Designing a nanobody against a putative HTH transcription regulator

The target was a putative transcription regulator with an HTH domain, from Acidobacteriota.

Target sequence: MEKMAVKAINKAAYGRLLLRTLPCLIETEEENGRVVAFLEKLDTRGDLTAEEEKLAELLTLLVRQFEDTHYQLGEASPVEALRAFMEFRSLRQRDLIPVFGASSVVSDVLNGKRSISKTHARKLAEFFHASISHFI

Starting nanobody, numbered sequentially along the chain: EVQLVESGGGVVQPGGSLRLSCAASGSTFRIAWMAWYRQAPGKQRELVALILRNGLILSADSVKGRFTISRVNAKDTVYLQMNSLRPEDTALYYCYMYQKRGSNYLEYWGQGTLVTVSS

Predicted complex (target, then binder):
């Protein structure tokens, strides 16, 4: 059985990351946007160092605190709700073509390139037998 | 390196209760949802319940009214309260996390915790 190991971080490398990013409690939407953009860059790159993982954990906590304080809890991301309903029903994108009309539209919606129209939200609510509010 | 650690499984009599827990460690940026799946011997793995970041809950019909998924707001921890357990609930229960990472979505699975309901 492997021993549980605490990931060691290089203090100098972590210090340089902290100096570059200057983590603080987030108080404005502009600041939150900057931190989210940094986290998205790390996520896109992948293969993070231990120091980058530690910093991402801290910044994620700060972003979550800001968003929980400044956005109403319970507001759904329509795309995240759609993906959850699809997962629960084991559906693939092509199974939504009857709702959206074309596979390109389904893909654009799921990737955030196109918003869900009220017409499509109503069709999704009917398709899933769910409240339309999940999709708006 | 996100890791999911389950606990709370065990042996219980029919009609009994158990509470499973799962904690995510590592970078958990923008979790879309967390869920519990189960796999009974000789059956396919099935989704039992899930909870989105905004609190939306979806549950399988077979467990509605008996199982409740919940989440602790300040932590990436999800629970499954299982009441009125039946022998058919015997399975290996897996924690699952679906995370948005940039423009991609990633899946993480726990190792599973065994629940046995025996008379």
């Amino acid at each position: 059985m492997e021993k549980m190991a605490v990931k060691a971080i290089n203090k100098a490398a972590y210090g340089r990351l902290l100096l570059r990013t200057l983590p603080c409690l987030i108080e404005t939407e502009e600041e939150n946007g900057r931190v989210v953009a940094f986290l998205e860059k790390l996520d896109t790159r992948g293969d993070l160092t231990a120091e980058e993982e530690k910093l991402a954990e801290l910044l994620t906590l700060l972003v979550r605190q800001f968003e929980d304080t400044h956005y109403q809890l319970g507001e759904a991301s329509p795309v995240e709700a759609l993906r959850a309903f699809m997962e629960f029903r084991s559906l693939r994108q092509r199974d939504l073509i009857p709702v959206f009309g074309a596979s390109s539209v389904v893909s654009d919606v799921l990737n955030g390139k196109r918003s869900i129209s009220k017409t499509h939200a109503r069709k999704l609510a009917e398709f899933f037998h769910a409240s339309i509010s999940h999709f708006i | 390196e996100v890791q999911l650690v389950e606990s709370g499984g065990g042996v219980v009599q029919p009609g009994g209760s158990l509470r499973l827990s799962c904690a995510a460690s590592g970078s958990t940026f923008r979790i879309a949802w967390m869920a519990w799946y189960r796999q009974a011997p000789g059956k396919q793995r099935e989704l039992v319940a899930l909870i989105l970041r905004n609190g939306l809950i979806l549950s399988a019909d077979s467990v509605k009214g008996r199982f409740t998924i919940s989440r602790v707001n300040a932590k990436d921890t999800v629970y499954l309260q299982m009441n009125s357990l039946r022998p058919e609930d015997t399975a290996l229960y897996y924690c699952y996390m679906y995370q948005k990472r940039g423009s991609n979505y990633l899946e993480y699975w726990g190792q599973g915790t065994l629940v046995t309901v025996s008379s």

All structures and binding outcomes described here were computed rather than measured.

The first candidate carried R53K in the binder's CDR2. The starting design, which served as the reference, had no reliable pose, so R53 had no identifiable partner. With this swap, the reference was matched in predicted binding. The positive charge was preserved and the pose stayed uncertain.

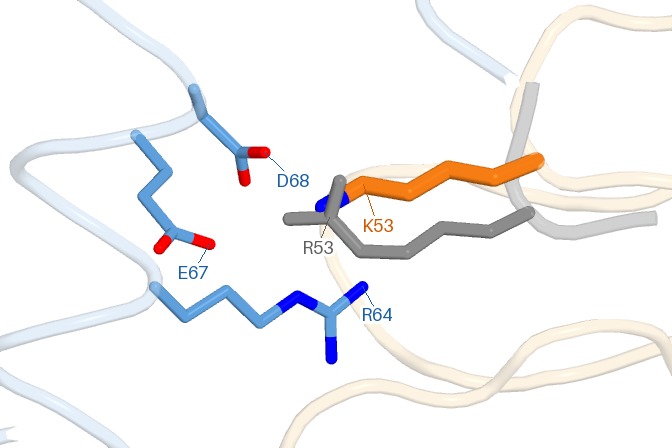
R53K near target R64, E67 and D68, with the old side chain gray, the new one orange and target residues blue. These views use one predicted model apiece and draw its polar contacts as dashes; the text counts only contacts that most of the models share.

The next candidate combined L56H in CDR2 with G102L and Y105D in CDR3, all at positions without established contacts. Its predicted binding was weaker than that of the reference. It also lacked a dependable pose, and no single swap could be blamed.

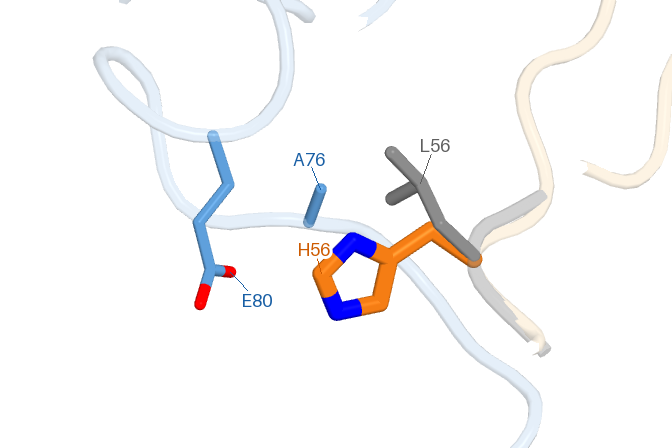
L56H with target A76 and E80.

E107K reversed a charge in CDR3, where the glutamate had no assignable partner. The predicted effect on binding was neutral. The lysine could not be placed against the target with confidence either.

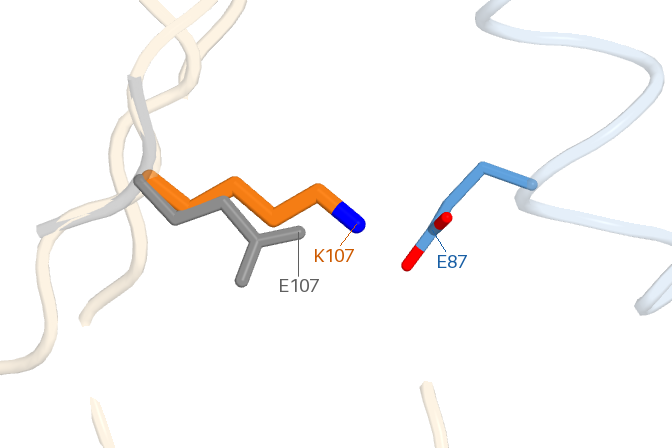
E107K with target E87.

G26N gave a polar side chain to a CDR1 glycine whose contacts were unknown. Computed affinity turned out essentially unchanged, and the binding position remained unsettled.

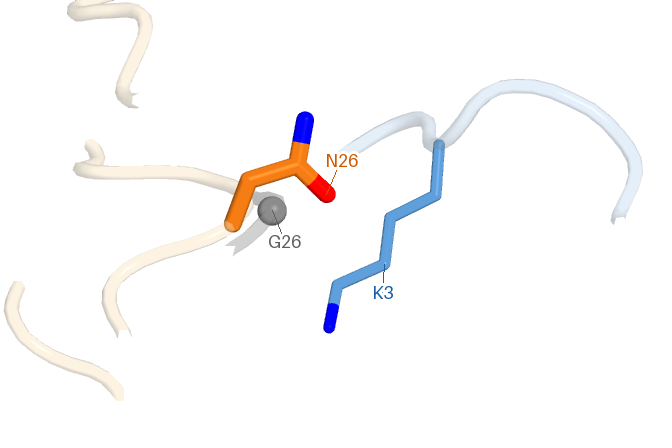
G26N with target K3.

F29N exchanged a CDR1 aromatic ring, also without known partners, for a small amide. This candidate was predicted to bind about as well as the reference. Again there was no trustworthy interface to interpret.

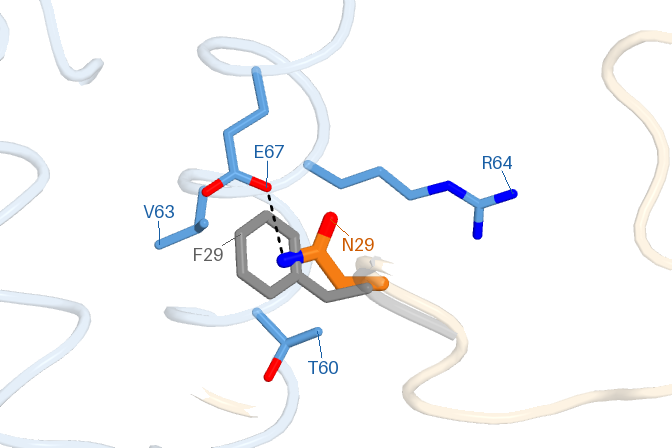
F29N with target T60, V63, R64 and E67.

L58E put a negative charge in place of a CDR2 leucine whose surroundings were undefined. Modelled binding was weaker than the reference's. A charge may have been unwelcome at this hydrophobic position, but no firm pose was available to show it.

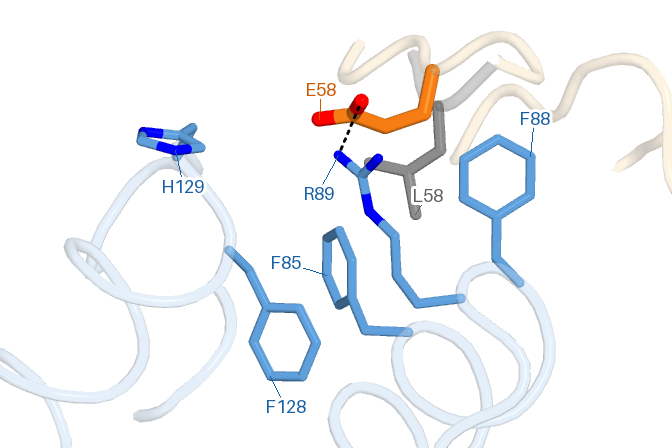
L58E with target F85, F88 and R89.

Another candidate changed all three loops, with W33F in CDR1, G55M in CDR2 and Y98D in CDR3. None of the old residues had defined contacts. The predicted binding outlook was positive, and this became the reference. A credible pose emerged: F33 lay against R83, A84 and E87 on a target helix, D98 formed a salt bridge with target R83, and M55 found no steady partner. The smaller ring and complementary charge plausibly suited that helix, although neither was tested alone.

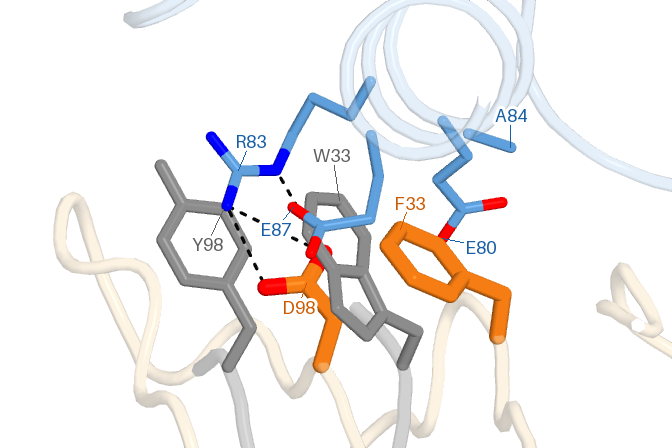
W33F and Y98D with target E80, R83, A84 and E87.

F29A removed a CDR1 ring that now rested on target L39, T60 and V63. Predicted affinity stayed about level, so the reference was kept. Alanine retained only the T60 contact, while binder R53 gained a salt bridge with target E80. Either the ring contributed little or the new bridge made up for it.

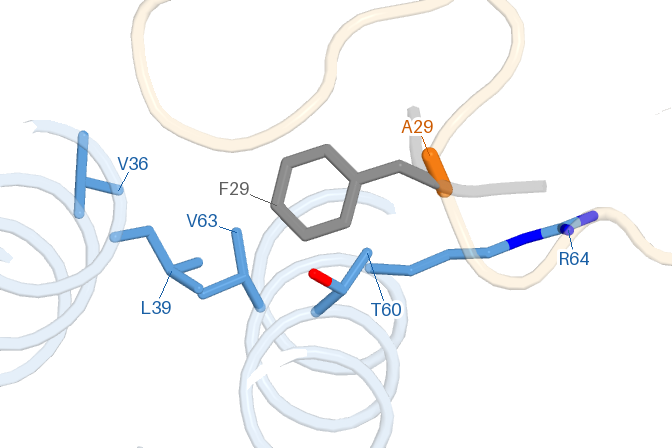
F29A with target L39, T60 and V63.

Y105R replaced a CDR3 tyrosine that leaned on target V79 and R83. The reference was by far the better binder in the prediction, and the candidate no longer had a reliable pose. An aromatic ring can lie along an arginine side chain, whereas a second arginine would probably repel R83.

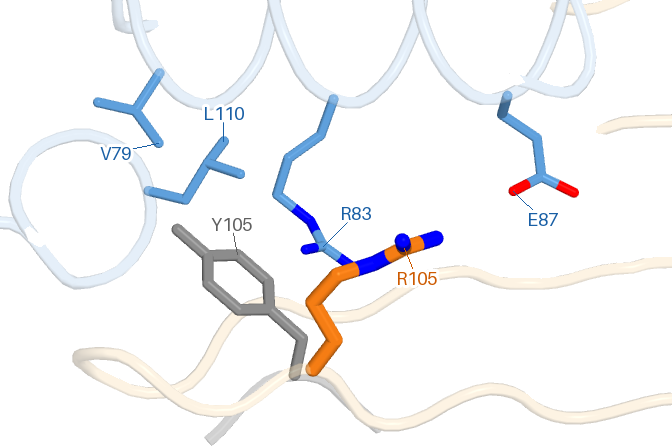
Y105R with target V79, R83, E87 and L110.

A32V enlarged a CDR1 alanine that touched target E80. Computed binding was stronger than that of the reference, and the swap was carried forward. Valine touched the same glutamate. Its extra methyl groups may have fitted more snugly against the nonpolar part of that side chain, though no new partner explained the gain.

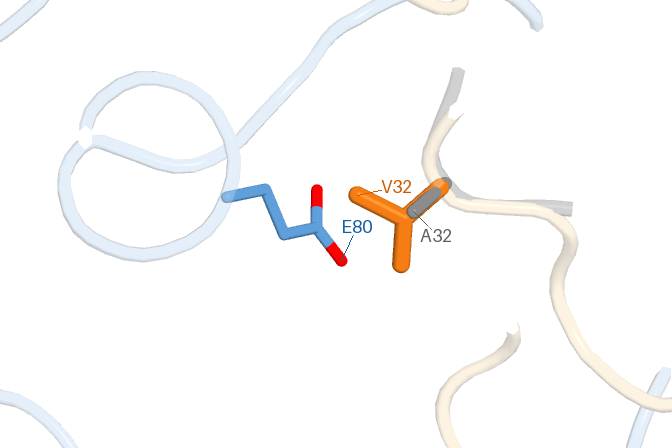
A32V with target E80.

M55G restored the original glycine in CDR2, where methionine had no lasting target contact. The modelled effect on binding was favorable, making this the new reference. Glycine had no steady contact either, but binder R53 now packed against target E75, while binder L52 left target A84. Glycine tolerates unusual backbone angles and may have let the loop settle. The result also suggested that G55M had not driven the earlier gain.

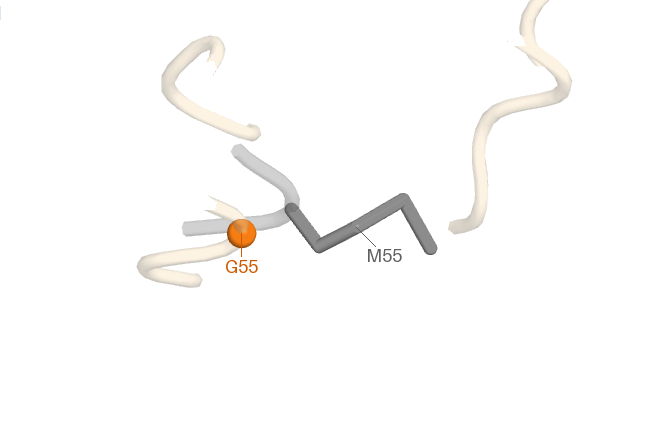
The M55G swap in the binder.

L52I rearranged the branching of a CDR2 side chain that sat on target A76 and A81. Predicted affinity fell sharply. Isoleucine kept only A76, and the pose shifted. Binder R30 lost its hydrogen bond to the target's E75 backbone and its salt bridge with E80, which R53 took over, and framework L47 left target E87. Branching next to the backbone probably fitted this spot poorly, despite equal size and similar hydrophobicity.

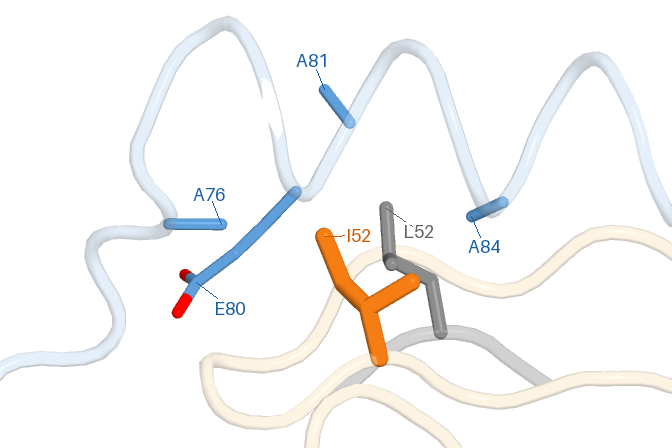
L52I with target A76, E80, A81 and A84.

A further candidate joined F29S in CDR1 with L52I and R53K in CDR2. In the reference, F29 touched target T60, L52 touched A76 and A81, and R53 lay along E75 and A76, hydrogen bonding to the E75 backbone. The reference was predicted to outperform it by a wide margin. The pose moved, S29 and I52 only grazed the target, and K53 paired with E80 as R30 lost its bonds. L52I had been very costly alone, so the other swaps could not be judged here.

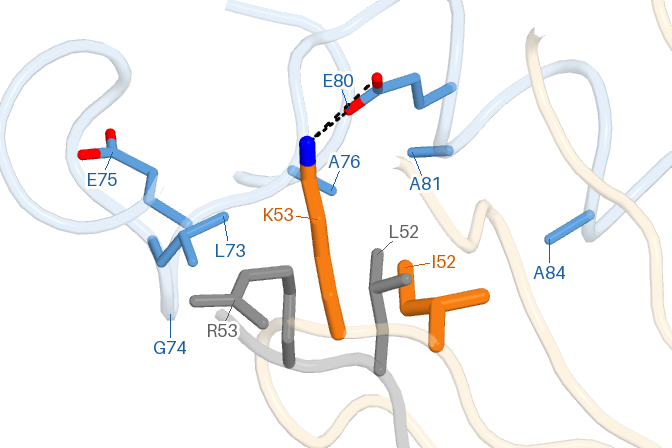
R53K and L52I with target E75, A76, E80 and A81.

L52V, L56I and L58V together replaced three CDR2 leucines. L52 covered target A76 and A81, L56 met F85 and H134, and L58 met F85 and F88. Modelled binding was far weaker than the reference's, and no dependable pose remained. All the replacements branch next to the backbone, and valine is also shorter, so they may have failed to fill this largely hydrophobic patch. Their separate shares were unknown.

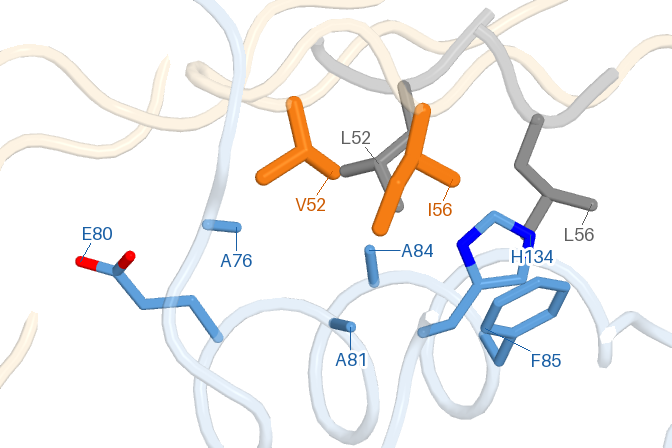
L56I and L52V with target A76, A81, F85 and H134.

Y96N shortened a tyrosine at the base of CDR3 that packed against target E87. The predicted binding outlook was strongly negative. Asparagine scarcely reached E87, binder F33 left target R83, and R30 lost its bonds to E75 and E80. New hydrogen bonds from binder E1 and S27 to target D43 did not compensate. The tyrosine's bulk probably helped seat the binder on the helix.

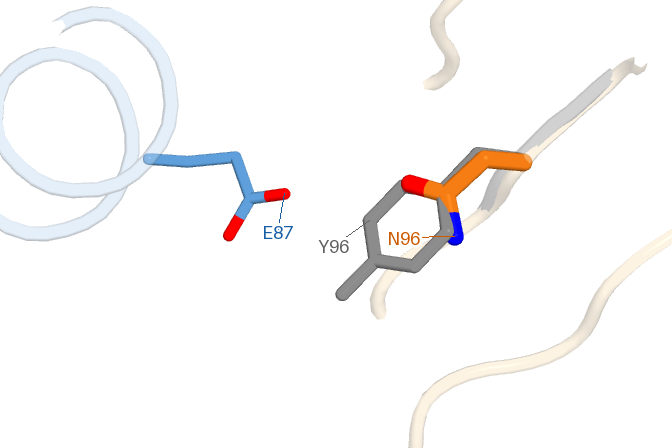
Y96N with target E87.

R53K was then tried alone on the current reference, where the arginine rested on target E75 and A76 and hydrogen bonded to the E75 backbone. Computed affinity turned out lower. Lysine kept the packing but lost the hydrogen bond, and formed a salt bridge with E80 while binder R30 lost its bonds to E75 and E80. Arginine's longer, flat-ended side chain seemed better suited to this target loop, an advantage that the undefined starting pose could not have revealed.

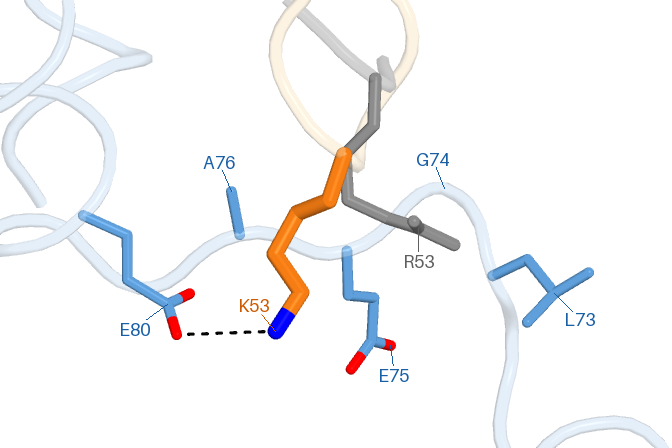
R53K with target E75, A76 and E80.

E107K was also revisited. The CDR3 glutamate now formed a salt bridge with target R83 but lay close to the like-charged E87. The candidate roughly matched the reference in predicted binding and was not adopted. Lysine gave up the bridge and sat near the positive R83, trading one repulsion for another. With both charges nearby on the target, neither sign appeared to have an advantage.

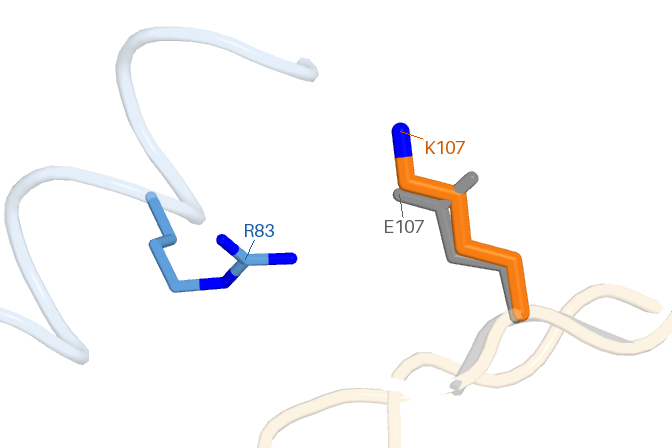
E107K with target R83.

S103D placed an acid at a CDR3 serine that hydrogen bonded to target E40. Predicted binding was much weaker than that of the reference. Aspartate lost E40 and only brushed target N111, while binder R30 and R53 both lost their hydrogen bonds to the E75 backbone. Repulsion from E40 probably displaced the loop and disturbed the wider interface.

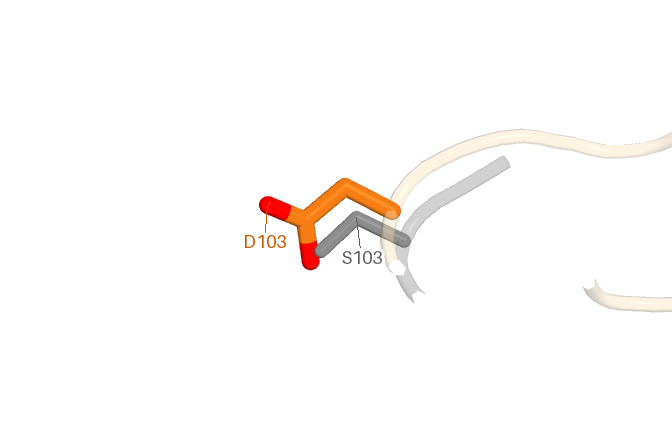
The S103D swap in the binder.

The best design overall was the reference established by M55G. It differed from the start by A32V, W33F and Y98D, and was predicted to bind far better, with moderate confidence in its modelled interface.

Final nanobody: EVQLVESGGGVVQPGGSLRLSCAASGSTFRIVFMAWYRQAPGKQRELVALILRNGLILSADSVKGRFTISRVNAKDTVYLQMNSLRPEDTALYYCYMDQKRGSNYLEYWGQGTLVTVSS

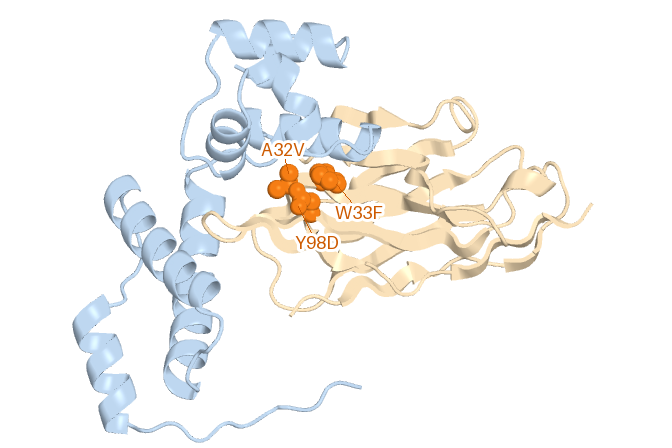
The final complex, with the target pale blue, the binder pale orange and the side chains that differ from the start as orange spheres.

The predictions favored a binder seated on the target helix that carries E80, R83, A84 and E87. Binder V32 supplied compact packing against E80, aromatic rings at 33, 96 and 105 lay against R83 or E87, and the acid at 98 paired with R83, although F33 and D98 were supported only as a pair. In CDR2, the models preferred leucine at 52 over target A76 and A81, leucines at 56 and 58 as a group beside F85, and glycine over methionine at 55. They also favored arginine at 53 on the target's E75 loop and neutral serine at 103 beside E40. Binder R30 was never swapped, but predicted binding fell whenever its bonds to E75 and E80 were lost.

The changes the predictions disfavored were branching next to the backbone at 52, a positive charge in place of Y105, a small polar residue at 96, lysine at 53 and an acid at 58 or 103. Positions 29 and 107 tolerated the single swaps tried, without any predicted gain.